Substitutions in a minibinder against a GYD domain-containing protein

The target was a GYD domain-containing protein from a Paracoccaceae bacterium, and the sequence used may represent a single domain of it. The site was formed mainly by helices and their adjoining loops, with a mixture of nonpolar, polar and charged side chains.

Target sequence: MKTYIVYGRSNSEYASGMVSKPQNRIDVVKPMLDQFNIKIREFLFTSSESFNFFSIVEAENDSDVEALSAVVFSSGTWDSMHWSRAYDSQEYKKIYEKAHDGVNSYVTSMQLAGDG

The starting binder, 69 residues long, had this sequence: QSLSERLSPEELERVLRAAAQIQDAFGPPRDEPVDPDDPEQRRRLLALAERRYGPIKAFVEIQEARERQ

Co-folded model of the target and the binder:
């Protein structure tokens, strides 16, 4: 299972529905995400200018998250919907260890060629 | 051509039910579930499906794959 952030901005029509009938949206969303084999870790609403919804989810494949994002956006009440892979701190260190190894290999090759 | 002309009645019904589920989960919050048999709501779902057929069809395919498992 991989970790992803999924976030976006719902429009005024969404807000009007929530004001008219306040409800806990995770109860409605969770069964749909189960059909994508996507598990919710965090499901949050916020007052940022750029986005008003933010979530952390787990899925096996990037394509499942891409499909979910497209389906959410297809509802017509979201001005934006985005996702990206997310890495915990240990995973992030390992990513930079790979980069370190790659840079060192190139730098050493260039130094040997230039010194020779 | 419109979806009602390109799809069989069974395919169209499946697409409209999927669109209704998408609207319930991710569209404007409502008191009652979207009713694809209500003529006005059905017209709106068809218009949505015309604009967003690709993602809705992809959702239908996910549902069908789960049914086979």

All structures and binding effects described here were computed, not measured. A script chose the substitutions, which were always in the binder, and each mutant was compared with the baseline, the best design up to that point. The first baseline was the starting design, which could not be placed on the target with confidence.

R66→Y, in the binder's second helix, was predicted to be neutral. The tyrosine lay against the target's D34 and Q35, but the arginine had no reliable placement to compare it with. These contacts brought no clear advantage, and the substitution was not kept.

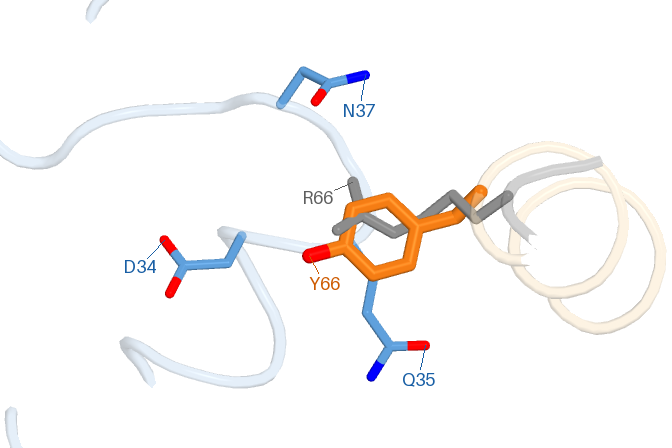
R66→Y near the target's D34, Q35 and N37, with the old side chain in gray, the new one in orange and target residues in blue. In every panel, a dashed line is a polar contact in that particular model; a bond that most other predictions lack is treated as absent in the text.

P29→Y/R30→Q ranked lower. It replaced a rigid proline and a positive charge in the loop between the binder's helices with an aromatic ring and a neutral amide. Neither design had a dependable binding geometry, so contacts could not explain the decline or assign it to either substitution.

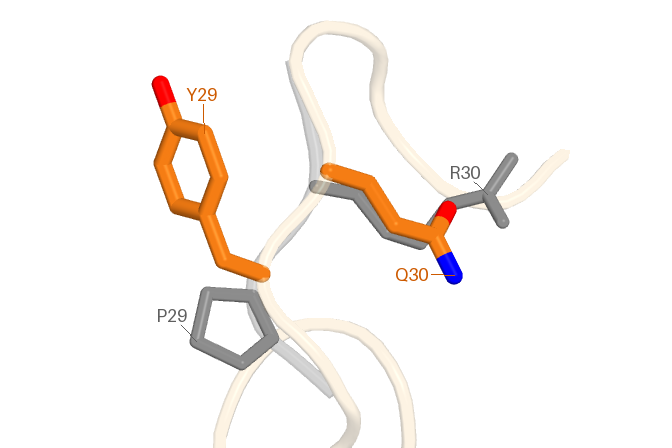
P29→Y/R30→Q, with the old binder laid onto the new pose and no target residue close enough to draw.

P28→G, in the same loop, was predicted to diminish binding. Glycine allows far more backbone conformations than proline, but the binder's position remained uncertain, and the effect could not be traced to any contact.

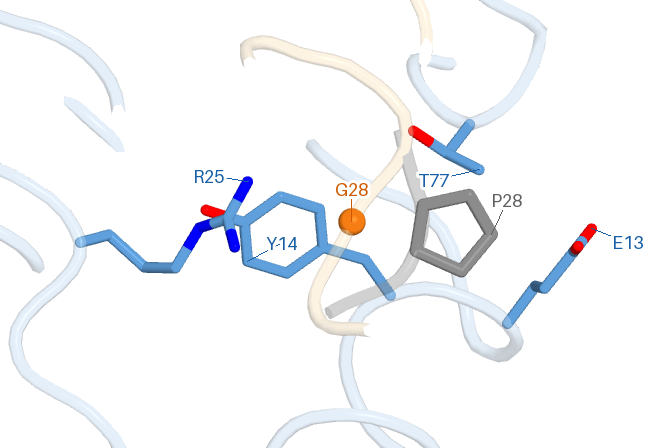
P28→G with the target's E13, Y14, R25 and T77.

With F26→G, at the end of the binder's first helix, the modelled interaction got weaker. The substitution removed a large hydrophobic side chain and introduced a residue that favors helices poorly. Either might have mattered, though there was no trustworthy pose in which to check.

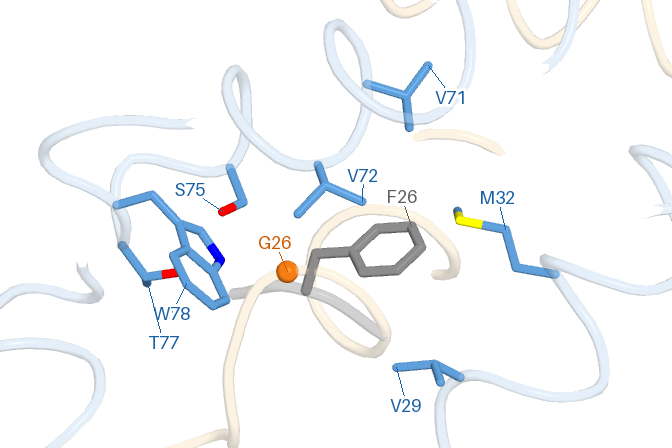
F26→G among the target's V29, M32, V71, V72 and W78.

P28→L/R52→K was predicted to be deleterious. It put a branched hydrophobic residue in the loop and exchanged one long, positive side chain for another in the second helix. The complex was again poorly defined, leaving the cause unresolved.

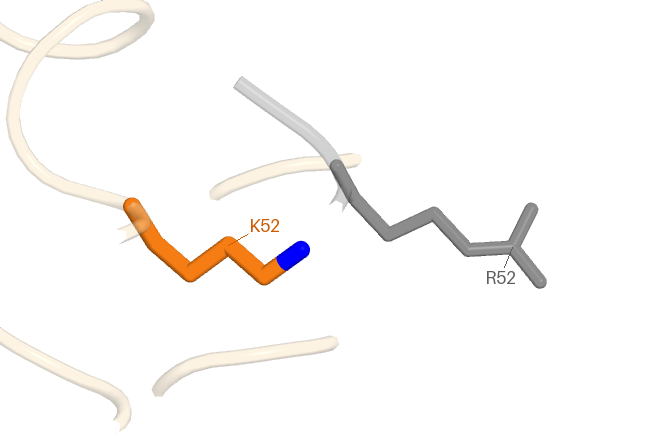
R52→K, with the old binder laid onto the new pose and no target residue within drawing range.

F26→N ranked below the baseline, still the starting design, and yielded no reliable pose. A small polar amide had now failed to replace the phenylalanine, as had glycine, which suggested that this position needed nonpolar bulk.

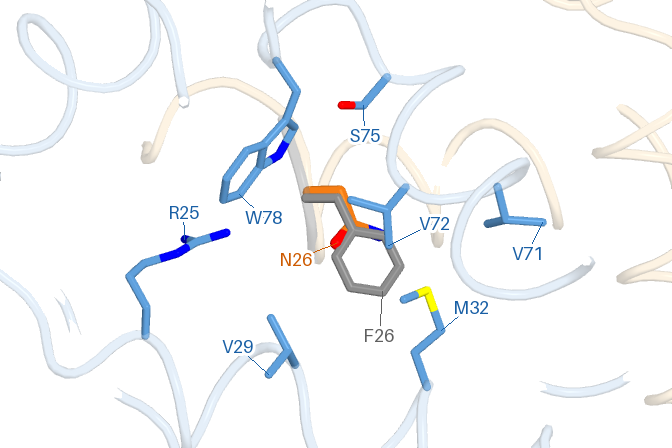
F26→N with the target's R25, V29, M32, V71, V72 and W78.

R52→H was predicted to boost binding. The binder now had a confident placement, with the histidine resting against the target's S74. A compact, largely uncharged ring may have suited this helical surface better than a long, positive side chain, a reading consistent with the earlier lysine mutant, although that one carried a second substitution. This mutant became the baseline.

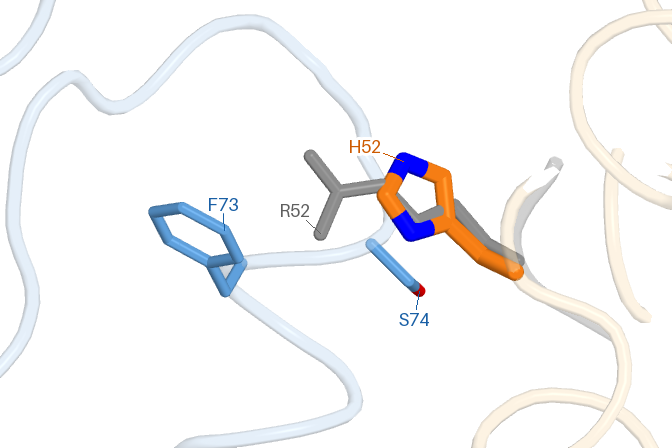
R52→H beside the target's F73 and S74.

A25→Y/P28→G ranked higher still, and both substitutions were carried forward. At the end of the first helix, Y25 did what alanine had done, packing against the target's M32 and making a backbone hydrogen bond to its R25. In the loop, P28 had leaned on the target's E13 and T77, whereas G28 only grazed Y14 and R25.

The neighboring contacts also changed. The binder's F26 reached the target's L68, its G27 gained a backbone hydrogen bond to T77, and its P29 met K21. Backbone hydrogen bonds were lost from the binder's D24 to the target's R25 and from F26 to the target's S75 and T77. Glycine may have let the loop settle differently, but it had ranked lower on its own in the starting design, and neither substitution could be credited separately here.

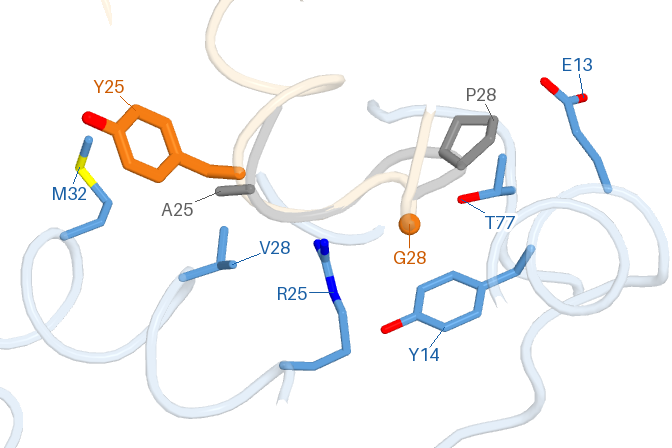
A25→Y/P28→G with the target's E13, Y14, R25, V28, M32 and T77.

The reversion H52→R was predicted to diminish binding greatly. Arginine touched the target's F73 and S74, just as histidine did in the baseline, and the binder's D24 even regained its backbone hydrogen bond to the target's R25. The contacts therefore did not explain the loss, but histidine had now outranked arginine in two backgrounds, and it stayed.

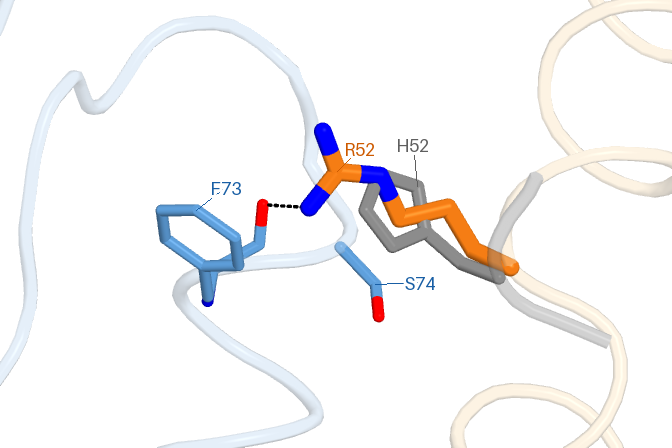
H52→R beside the target's F73 and S74.

D24→N, in the first helix, left the modelled interaction essentially unchanged. Both side chains only brushed the target's R25 and V28. The aspartate's charge apparently contributed little despite the nearby arginine, and the baseline was retained.

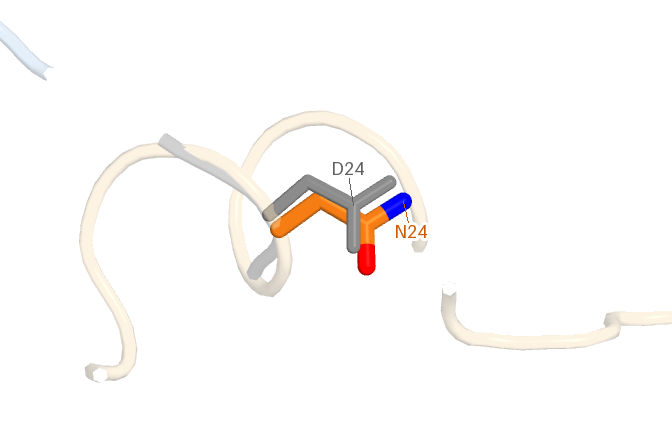
D24→N, with no target residue near enough to be shown.

I22→P/P55→E ranked far lower, and the binder lost its defined placement. In the baseline, I22 in the first helix had packed against the target's V71 and S75, and P55 in the second against A70 and V71. A new proline could have distorted the first helix, while glutamate brought a charge to a nonpolar patch. Either or both could have been responsible.

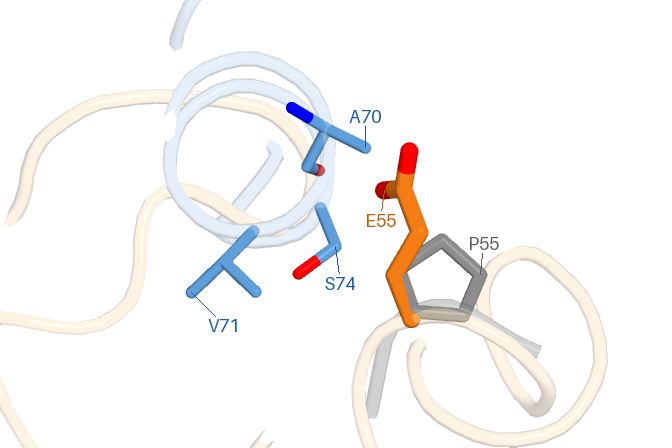
P55→E, with the mutant laid onto the earlier design's pose near the target's A70, V71 and S74.

F59→Y/Q63→Y, both in the second helix, was predicted to be strongly deleterious. F59 had sat against the target's M32, F36 and V71, and tyrosine kept M32 and V71 but lost F36. Position 63 made only glancing contact with the target's Q35 before and after. A hydroxyl in the hydrophobic surroundings of position 59 was the more plausible cause, though the substitutions were not tested apart.

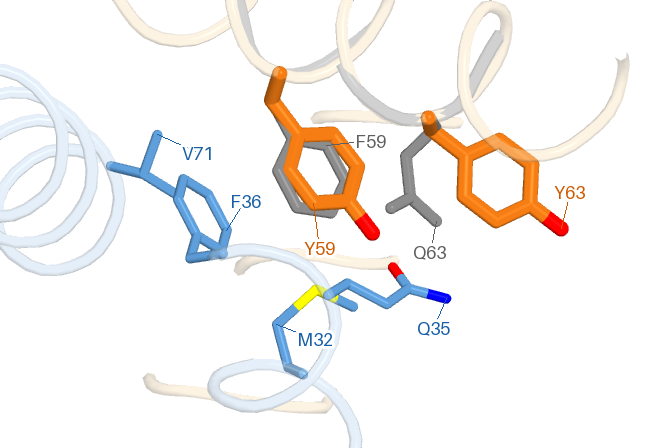
F59→Y/Q63→Y with the target's M32, Q35, F36 and V71.

P29→Q made the modelled interaction much weaker. The loop proline had nestled among the target's G17, M18, K21, Q23 and R25, whereas the glutamine mutant could not be positioned reliably. The ring probably both filled this spot and held the loop in shape, which a flexible polar side chain would do poorly. The earlier decline with tyrosine here, in a double mutant, was compatible with that view.

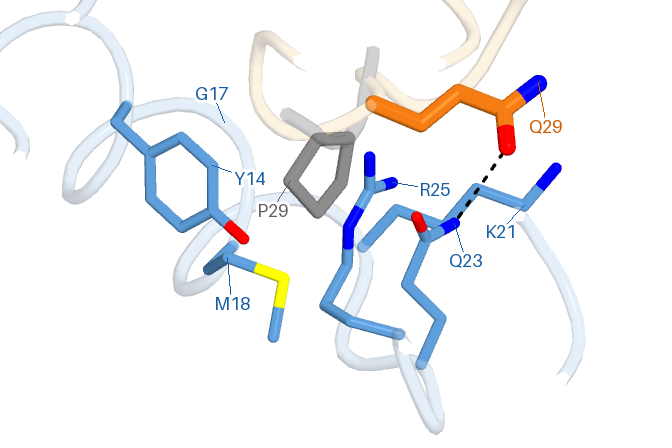
P29→Q among the target's Y14, G17, M18, K21, Q23 and R25.

I62→W, in the second helix, was predicted to be neutral. Isoleucine had contacted the target's F36, and the larger tryptophan extended to M32 and Q35 as well. Covering more surface gave no evident benefit, so isoleucine remained.

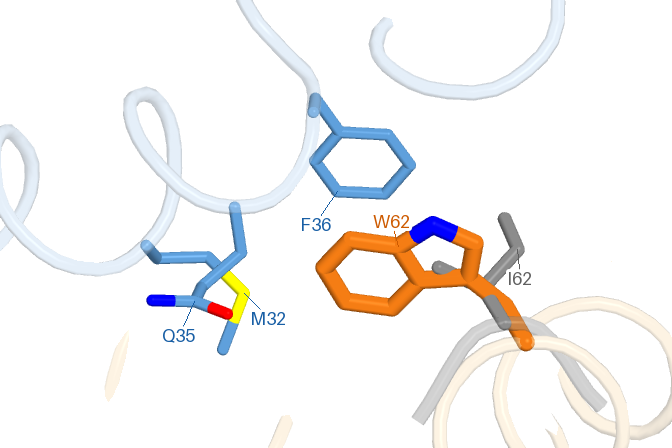
I62→W against the target's M32, Q35 and F36.

For F26→Y/R30→D, predicted binding fell sharply and the pose became uncertain. F26 had occupied a hydrophobic pocket formed by the target's V29, M32, L33, L68, V71 and V72, with a backbone hydrogen bond to W78. The binder's R30 had made a backbone hydrogen bond to the target's K21. Burying a hydroxyl in that pocket would probably be costly, in keeping with the preference for nonpolar bulk suggested by glycine and asparagine. The charge reversal in the loop could also have contributed.

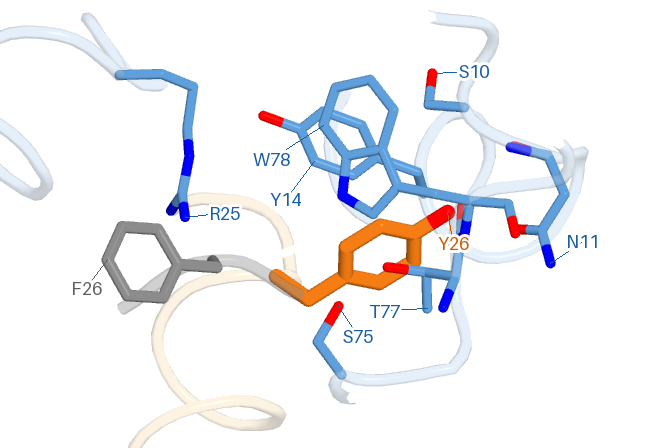
F26→Y, with the mutant laid onto the earlier design's pose near the target's Y14, R25, S75, T77 and W78.

R66→Y, tried again on the current baseline, was predicted to be beneficial and was kept. Arginine had packed against the target's Q35 and hydrogen-bonded to its backbone, and tyrosine retained only the packing. Elsewhere, the binder's I62 gained contact with Q35, and its D31 formed a backbone hydrogen bond to the target's K21. The ring may have helped the binder seat more closely. Since the same substitution had been neutral in the starting design, its value seemed to depend on the rest of the interface.

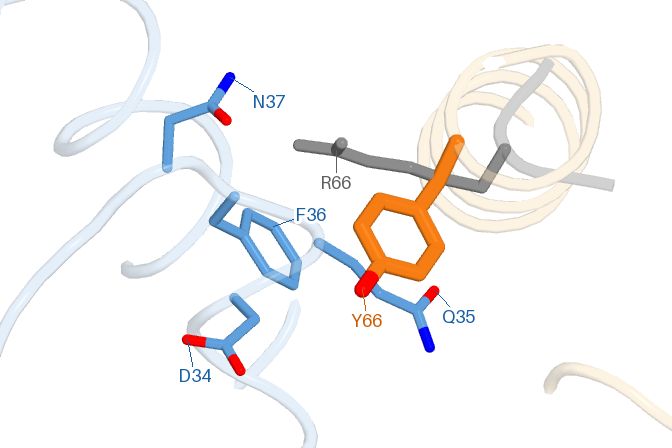
R66→Y with the target's D34, Q35, F36 and N37.

Y66→D ranked lower, so tyrosine was retained. Aspartate still touched the target's Q35, but it offered less surface and placed a negative charge near the target's D34. Either could account for the decline, and in this background tyrosine had outranked charged residues of both signs.

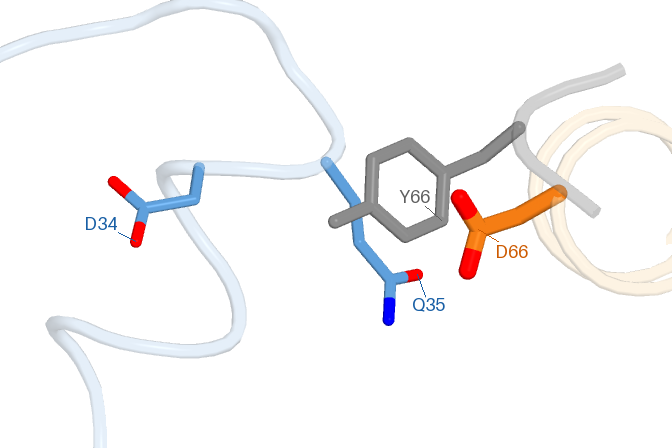
Y66→D near the target's D34 and Q35.

The best design overall carried A25→Y/P28→G/R52→H/R66→Y. It ranked far higher than the starting design and had a confidently predicted interface.

Final sequence: QSLSERLSPEELERVLRAAAQIQDYFGGPRDEPVDPDDPEQRRRLLALAERHYGPIKAFVEIQEAYERQ

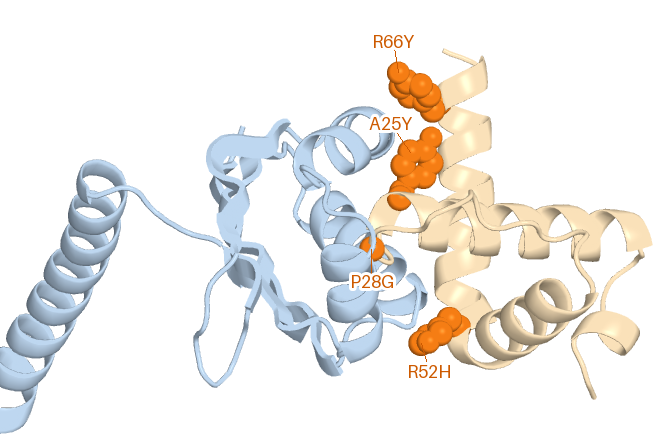
The whole final complex, with the target in pale blue, the binder in pale orange and side chains that differ from the start as orange spheres.

For this target, the predictions favored a hydrophobic center, with the binder's F26 in the pocket around the target's V29, M32 and L68, its F59 against M32, F36 and V71, and its I22 and P55 flanking V71. In the binder's loop, they favored proline at 29, supported by backbone hydrogen bonds from G27, R30 and D31, while G28 was favored only together with Y25 in a design that already had H52. Along the second helix, they favored a compact histidine at 52 against the target's F73 and S74, and tyrosine at 66 against its Q35 once the rest was in place.

The predictions argued against glycine or asparagine at binder position 26, glutamine at 29, arginine at 52 and aspartate at 66. On the less direct evidence of double mutants, they also discouraged hydroxyls on the rings at 26 and 59, proline at 22 and a negative charge at 55. Removing the charge at 24 or adding bulk at 62 offered no predicted gain.